The binder covers a patch of helices, loops and a short strand on UbiT, a ubiquinone biosynthesis accessory factor from Alteromonadaceae. Greasy side chains lie among charged ones on this surface. The binder is a nanobody, numbered sequentially along its chain, as is the target.

Target sequence: MLTRLKRSLVKEMPRVLSLPAKYCPFSLQSLVIEKALAVSFAEAIEDGDLDFLEQRHLKLTVSDLNASWYITFSQQKLQVQAKADTVDVSFSGELNDFVLMMGRQEDPDTLFFQRRLKIEGDTELGLELKNLLDNLDIDDLPNWVKAALTQSAELVAQYQPA

Starting nanobody: QVKLQESGGGLVQPGGSLRLSCASSVPLSSFDVLGWYRQAPGKQRELVAGIRSDGKTFYADSVKGRFTISRDDAKNTVFLQMNSLTTEDTAVYYCNAARLKNWFPTDYWGQGTQVTVSS

In silico complex, binder last:
């Protein structure tokens, strides 16, 4: 009973979350995402590790949410836009696969080998993004962010259909 | 120069079986992932099955339990055994091989082989 409920939750949560993403004003979405990025990458911003995104756009797509965001770096902060004239690198996948990667429950290389995550575009910018994500220290995140990410990733890893 | 050549397609009745083959001009071990995709008329090309260099396999939900991907490194050949075929499996099937560098794939594609499931 509980195992089947948790498995159903993991399977159906992306569909449930797609409704708020569709009907939430973009200005609210961008505020939340920009805050999350600022918290998660605070050290990388200070160290200059995000300068590669200046005047460039990363398109982030969560395909089962039917949602995309354009991310750039300007004025020492990651900025989220609804549209961009160009896409220099595109990073896409389904919600639970991003959660597995960010929560360190699955090796990103495995997710890319299985075609669950996909990256396209400028390969030099893609390498910079890979290095940024590989060097992200999850222990530097605020405790509540770390806990939420870790618990979500463990739930997905344990109850995701094979 | 990498070349992939598919064979084994054709016409089959619903419930029937087919085995697709894909011959590679280079050793299969030179690729990180091998797979089969299909494209039905008016639809986008979709992943059907894949097999990694470590032997781990993965399948689209629509074919799980009916299709089996395998590889024979000595013959440089990838196979797709297709059982319990339905008309929804009608498509052009493409062999794919990829090398991944820093998450970016370099894809190699075959010419495709037609599979038609019709009574």

Every structure and outcome here is computed, and none comes from experiment. Each variant is built on, and compared with, the best design so far.

## Variant 1: W103Y

Q: What does W103Y do in the binder's CDR3 loop?

A: The variant is inferior by the score. Tryptophan packs against the target's P108, D109, F112, K130 and L133, and hydrogen-bonds to D109. With tyrosine, no reliable pose emerges, so the smaller ring may fill the site less well in this design.

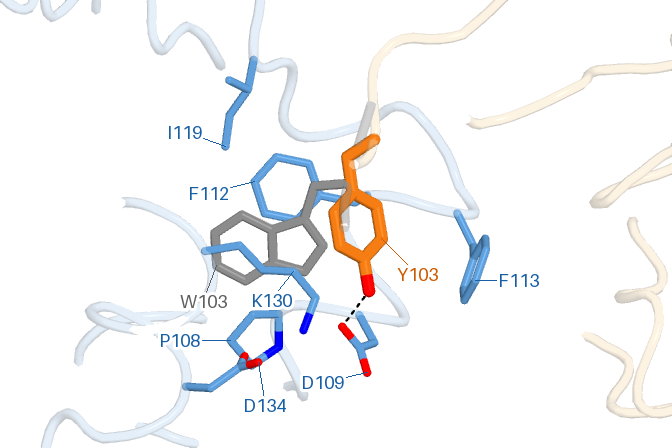
W103Y near target P108, D109, F112 and K130, with the old side chain gray, the new one orange and target residues blue. Dashes in these pictures mark polar contacts in a single prediction; the description keeps to bonds found in a majority of the models.

## Variant 2: D107E

Q: How does D107E, in CDR3, fare?

A: By the score, it is inferior. The binder's aspartate forms a salt bridge with target R115. Glutamate keeps the charge but leaves the pose uncertain, suggesting that reach matters too.

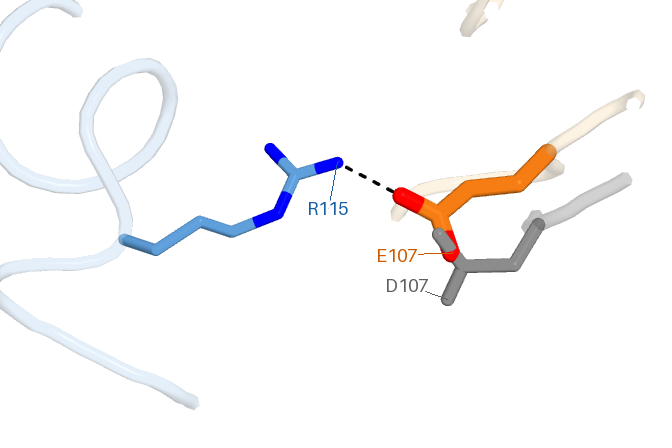
D107E beside target R115.

## Variant 3: L100P

Q: What follows from L100P in CDR3?

A: An inferior score. Leucine rests against the target's F112 and F113, a good match of nonpolar surfaces. Proline is shorter and constrains the backbone, either of which could explain why the complex cannot be modelled confidently.

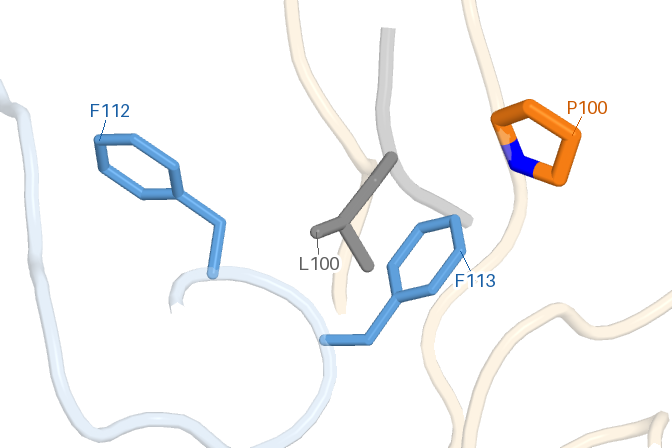
L100P overlaid on the earlier pose, near target F112 and F113.

## Variant 4: F104P

Q: How does F104P, also in CDR3, compare?

A: It scores as inferior, so the starting design stays. Phenylalanine lies across the target's I119, E120, G121, D122, T123 and G126, where the glycines leave room for a flat ring. Proline probably cannot cover this stretch, and its placement is unresolved.

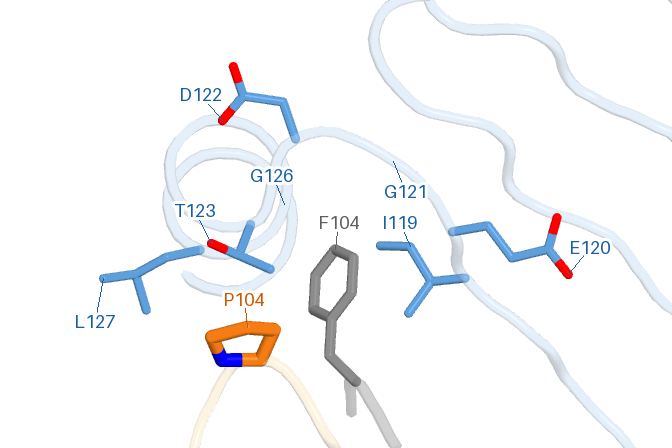
F104P overlaid on the earlier pose, near target I119 to T123 and G126.

## Variant 5: K56I+P105L

Q: What happens with K56I+P105L, in CDR2 and CDR3?

A: The pair is far superior by the score and becomes the best design so far. Binder position 56 makes no lasting target contact with either side chain. P105 only grazes the target's R115 and I119, whereas leucine packs against F113 and R115. The binder's V33 also gains target F113, and its L100 trades F112 for D109. Added nonpolar packing is a plausible cause, but neither change is tested alone.

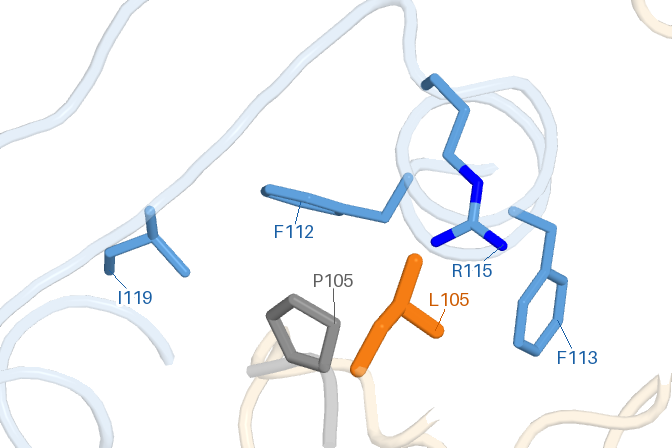
P105L near target F112, F113, R115 and I119.

## Variant 6: R52S+L105Q

Q: Where does R52S+L105Q, in CDR2 and CDR3, land?

A: It is far inferior by the score. Binder R52 forms a salt bridge with the target's D107, hydrogen-bonds to T110 and packs on F113; serine keeps only the packing. Glutamine at 105 swaps leucine's packing for a hydrogen bond to target R115. The binder's D32 also loses F113, and its L100 loses D109. Thinner packing may be responsible, though the two changes cannot be separated.

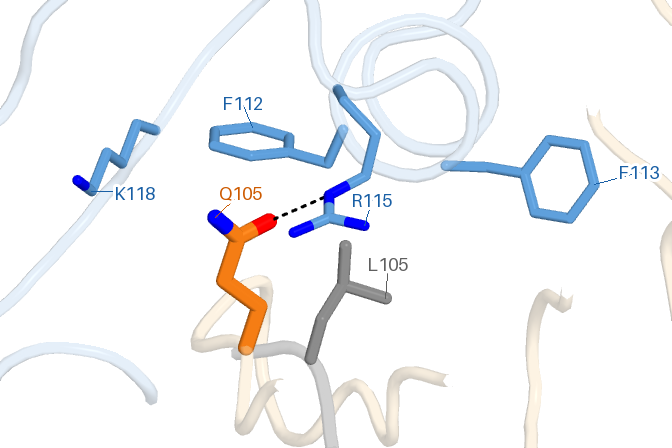
L105Q near target F113 and R115.

## Variant 7: W103Y

Q: What does W103Y do with K56I+P105L in place?

A: The score marks it as far inferior. Tryptophan now sits among the target's F91, P108, F112, K130 and L133. Tyrosine yields no trustworthy pose, perhaps because this arrangement also relies on the larger ring.

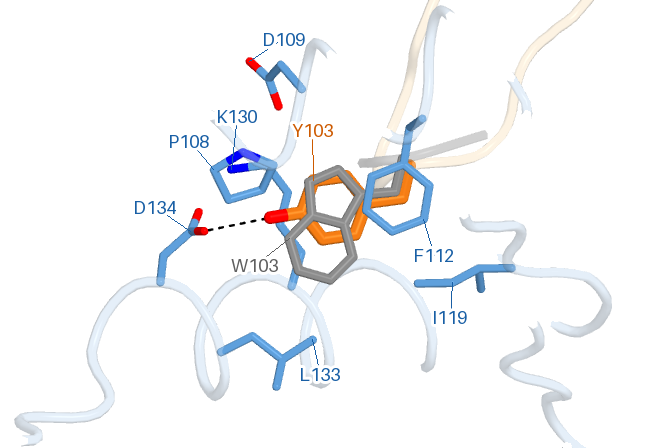
W103Y near target P108, F112, K130 and L133.

## Variant 8: R52I

Q: What is the effect of R52I in CDR2?

A: This variant is superior by the score and is carried forward. Isoleucine gives up arginine's polar links to the target's D107 and T110 but still packs on F113. A branched nonpolar side chain may suit that ring, although the contacts alone do not explain the gain.

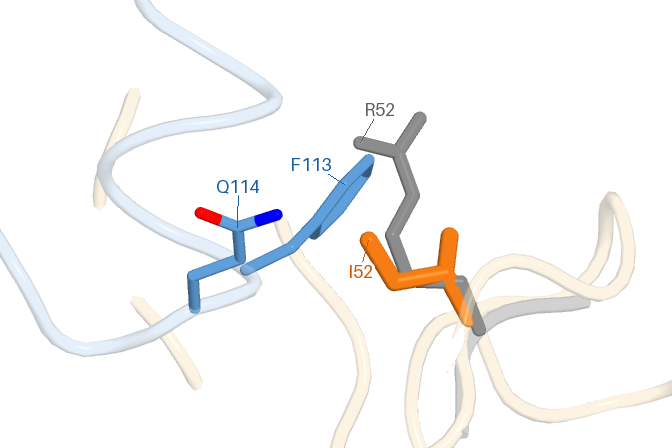
R52I near target F113 and Q114, with the old binder overlaid on the new pose.

## Variant 9: F58G+A98L

Q: How does F58G+A98L, in CDR2 and CDR3, turn out?

A: Far inferior, by the score. Binder F58 leans on target Q114, while A98 only brushes R115. The variant has no dependable pose. Glycine removes a packing surface and leucine might crowd R115, so either could be at fault.

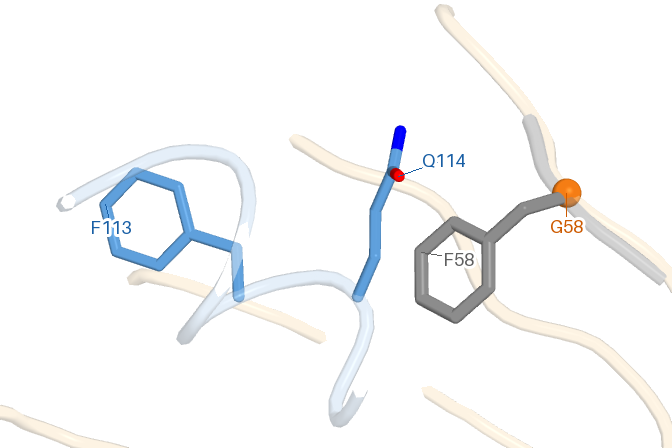
F58G overlaid on the earlier pose, near target F113 and Q114.

## Variant 10: F104I

Q: What does F104I bring?

A: Its score is far inferior. Phenylalanine covers the target's I119, E120, G121, T123 and G126, but isoleucine cannot be placed with confidence. Being nonpolar seems insufficient here, and shape probably matters.

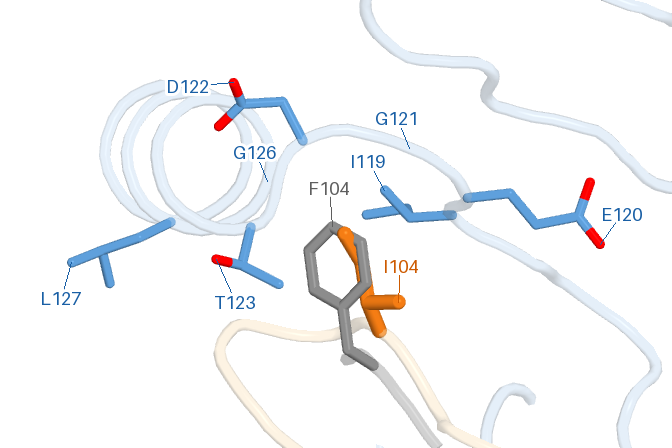
F104I near target I119 to T123 and G126.

## Variant 11: N96T+D107N

Q: What comes of N96T+D107N in CDR3?

A: The pair is far inferior by the score. Both original residues hold target R115, N96 through a hydrogen bond and D107 through a salt bridge. Threonine has less reach and asparagine has no charge. The pose becomes uncertain, possibly through either loss or both.

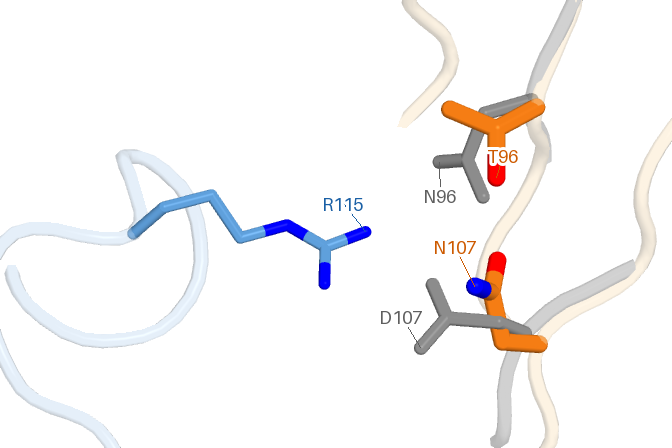
N96T+D107N overlaid on the earlier pose, beside target R115.

## Variant 12: W103Y

Q: What does W103Y do once R52I is also present?

A: Here it is superior by the score and joins the best design so far. Tyrosine keeps tryptophan's contacts with the target's P108, F112, K130 and L133, loses F91, and adds M101 and D134. It also hydrogen-bonds to D134, a natural partner for its hydroxyl. The binder's N102 gains target G126 and K130, and its F104 regains D122, while its K64 loses a hydrogen bond to the backbone of target A162.

Only R52I separates this variant from variant 7. That change may let the binder settle in a way that accommodates tyrosine, though the contacts do not show how.

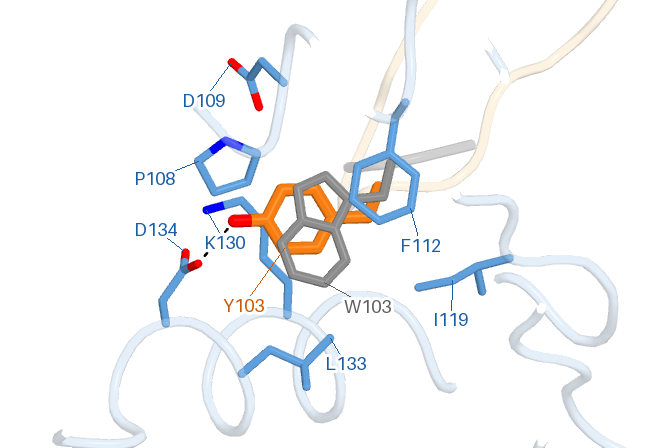
W103Y near target P108, F112, K130, L133 and D134.

## Variant 13: L100F

Q: How does L100F affect the design?

A: It makes the design far inferior by the score. Leucine fits against the target's D109 and F113, while phenylalanine gives no credible pose. Together with the proline result, this suggests a space suited to leucine's size and flexibility.

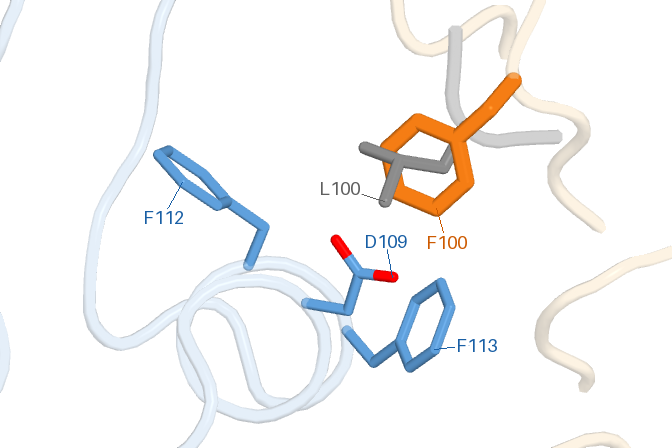
L100F overlaid on the earlier pose, near target D109, F112 and F113.

## Variant 14: F104W

Q: What is the result of F104W?

A: By the score, the variant is far inferior. Tryptophan keeps all of phenylalanine's contacts and adds target V89, while binder Y103 gains target I119. The contacts do not explain the drop, though the larger ring may strain the fit.

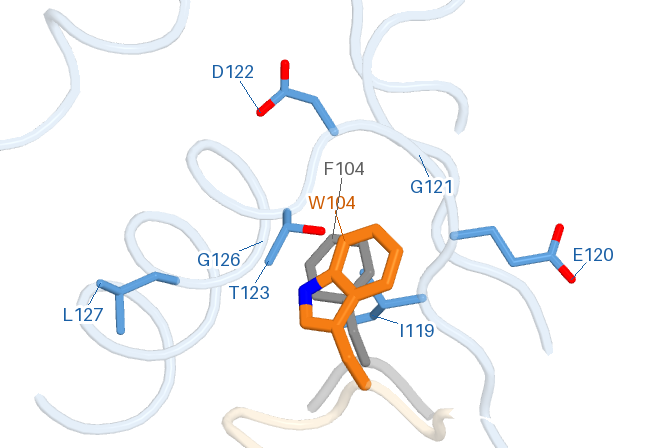
F104W near target I119 to T123 and G126.

## Variant 15: N102Q

Q: How does N102Q, in CDR3, perform?

A: It proves far inferior by the score. Asparagine nestles against the target's G126, L127 and K130. Glutamine carries the same amide on a longer arm and leaves the pose in doubt, hinting that room beside this helix is limited.

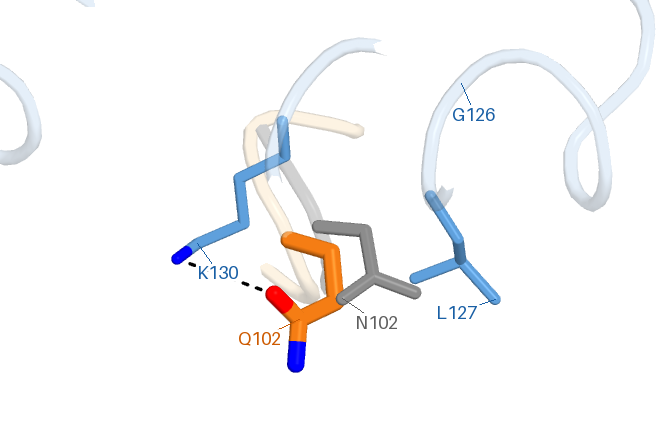
N102Q near target G126, L127 and K130.

## The resulting design

Variant 12 is the best overall, carrying R52I+K56I+W103Y+P105L. It is far superior to the start by the score, and its interface is predicted with confidence.

Final nanobody: QVKLQESGGGLVQPGGSLRLSCASSVPLSSFDVLGWYRQAPGKQRELVAGIISDGITFYADSVKGRFTISRDDAKNTVFLQMNSLTTEDTAVYYCNAARLKNYFLTDYWGQGTQVTVSS

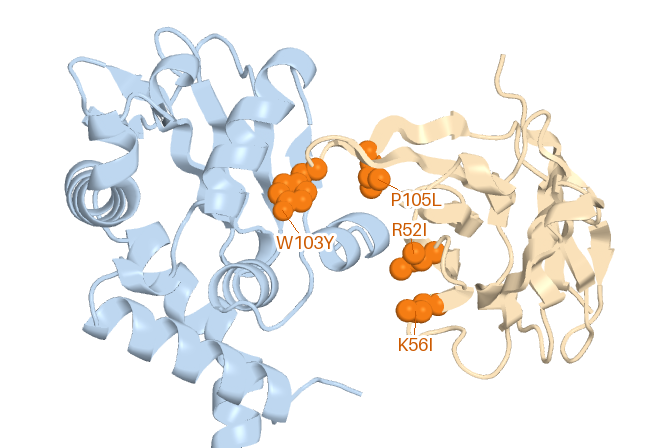
The final complex, with the target pale blue, the binder pale orange and side chains that differ from the start as orange spheres.

## What this target wants

The predictions favor largely nonpolar packing around target F113, supplied by the binder's V33, I52 and L100 along with D32. Beside it, binder F58 covers target Q114. Target R115 calls for polar partners: hydrogen bonds from binder Y37 and N96 and a salt bridge from D107, with L105 packed alongside.

At binder position 104, the predictions favor phenylalanine across the target's I119 to G126 stretch, with a compact asparagine at 102. Position 103 needs an aromatic ring in every design retained. Tyrosine, reaching target D134, is preferred to tryptophan only once I52 is present, so a change is worth retesting when the rest of the binder changes.

The predictions argue against proline or phenylalanine at binder position 100, proline, isoleucine or tryptophan at 104, and longer side chains at 102 and 107. R52S+L105Q, F58G+A98L and N96T+D107N are disfavored as pairs. On this surface, a close fit appears to count for more than added bulk.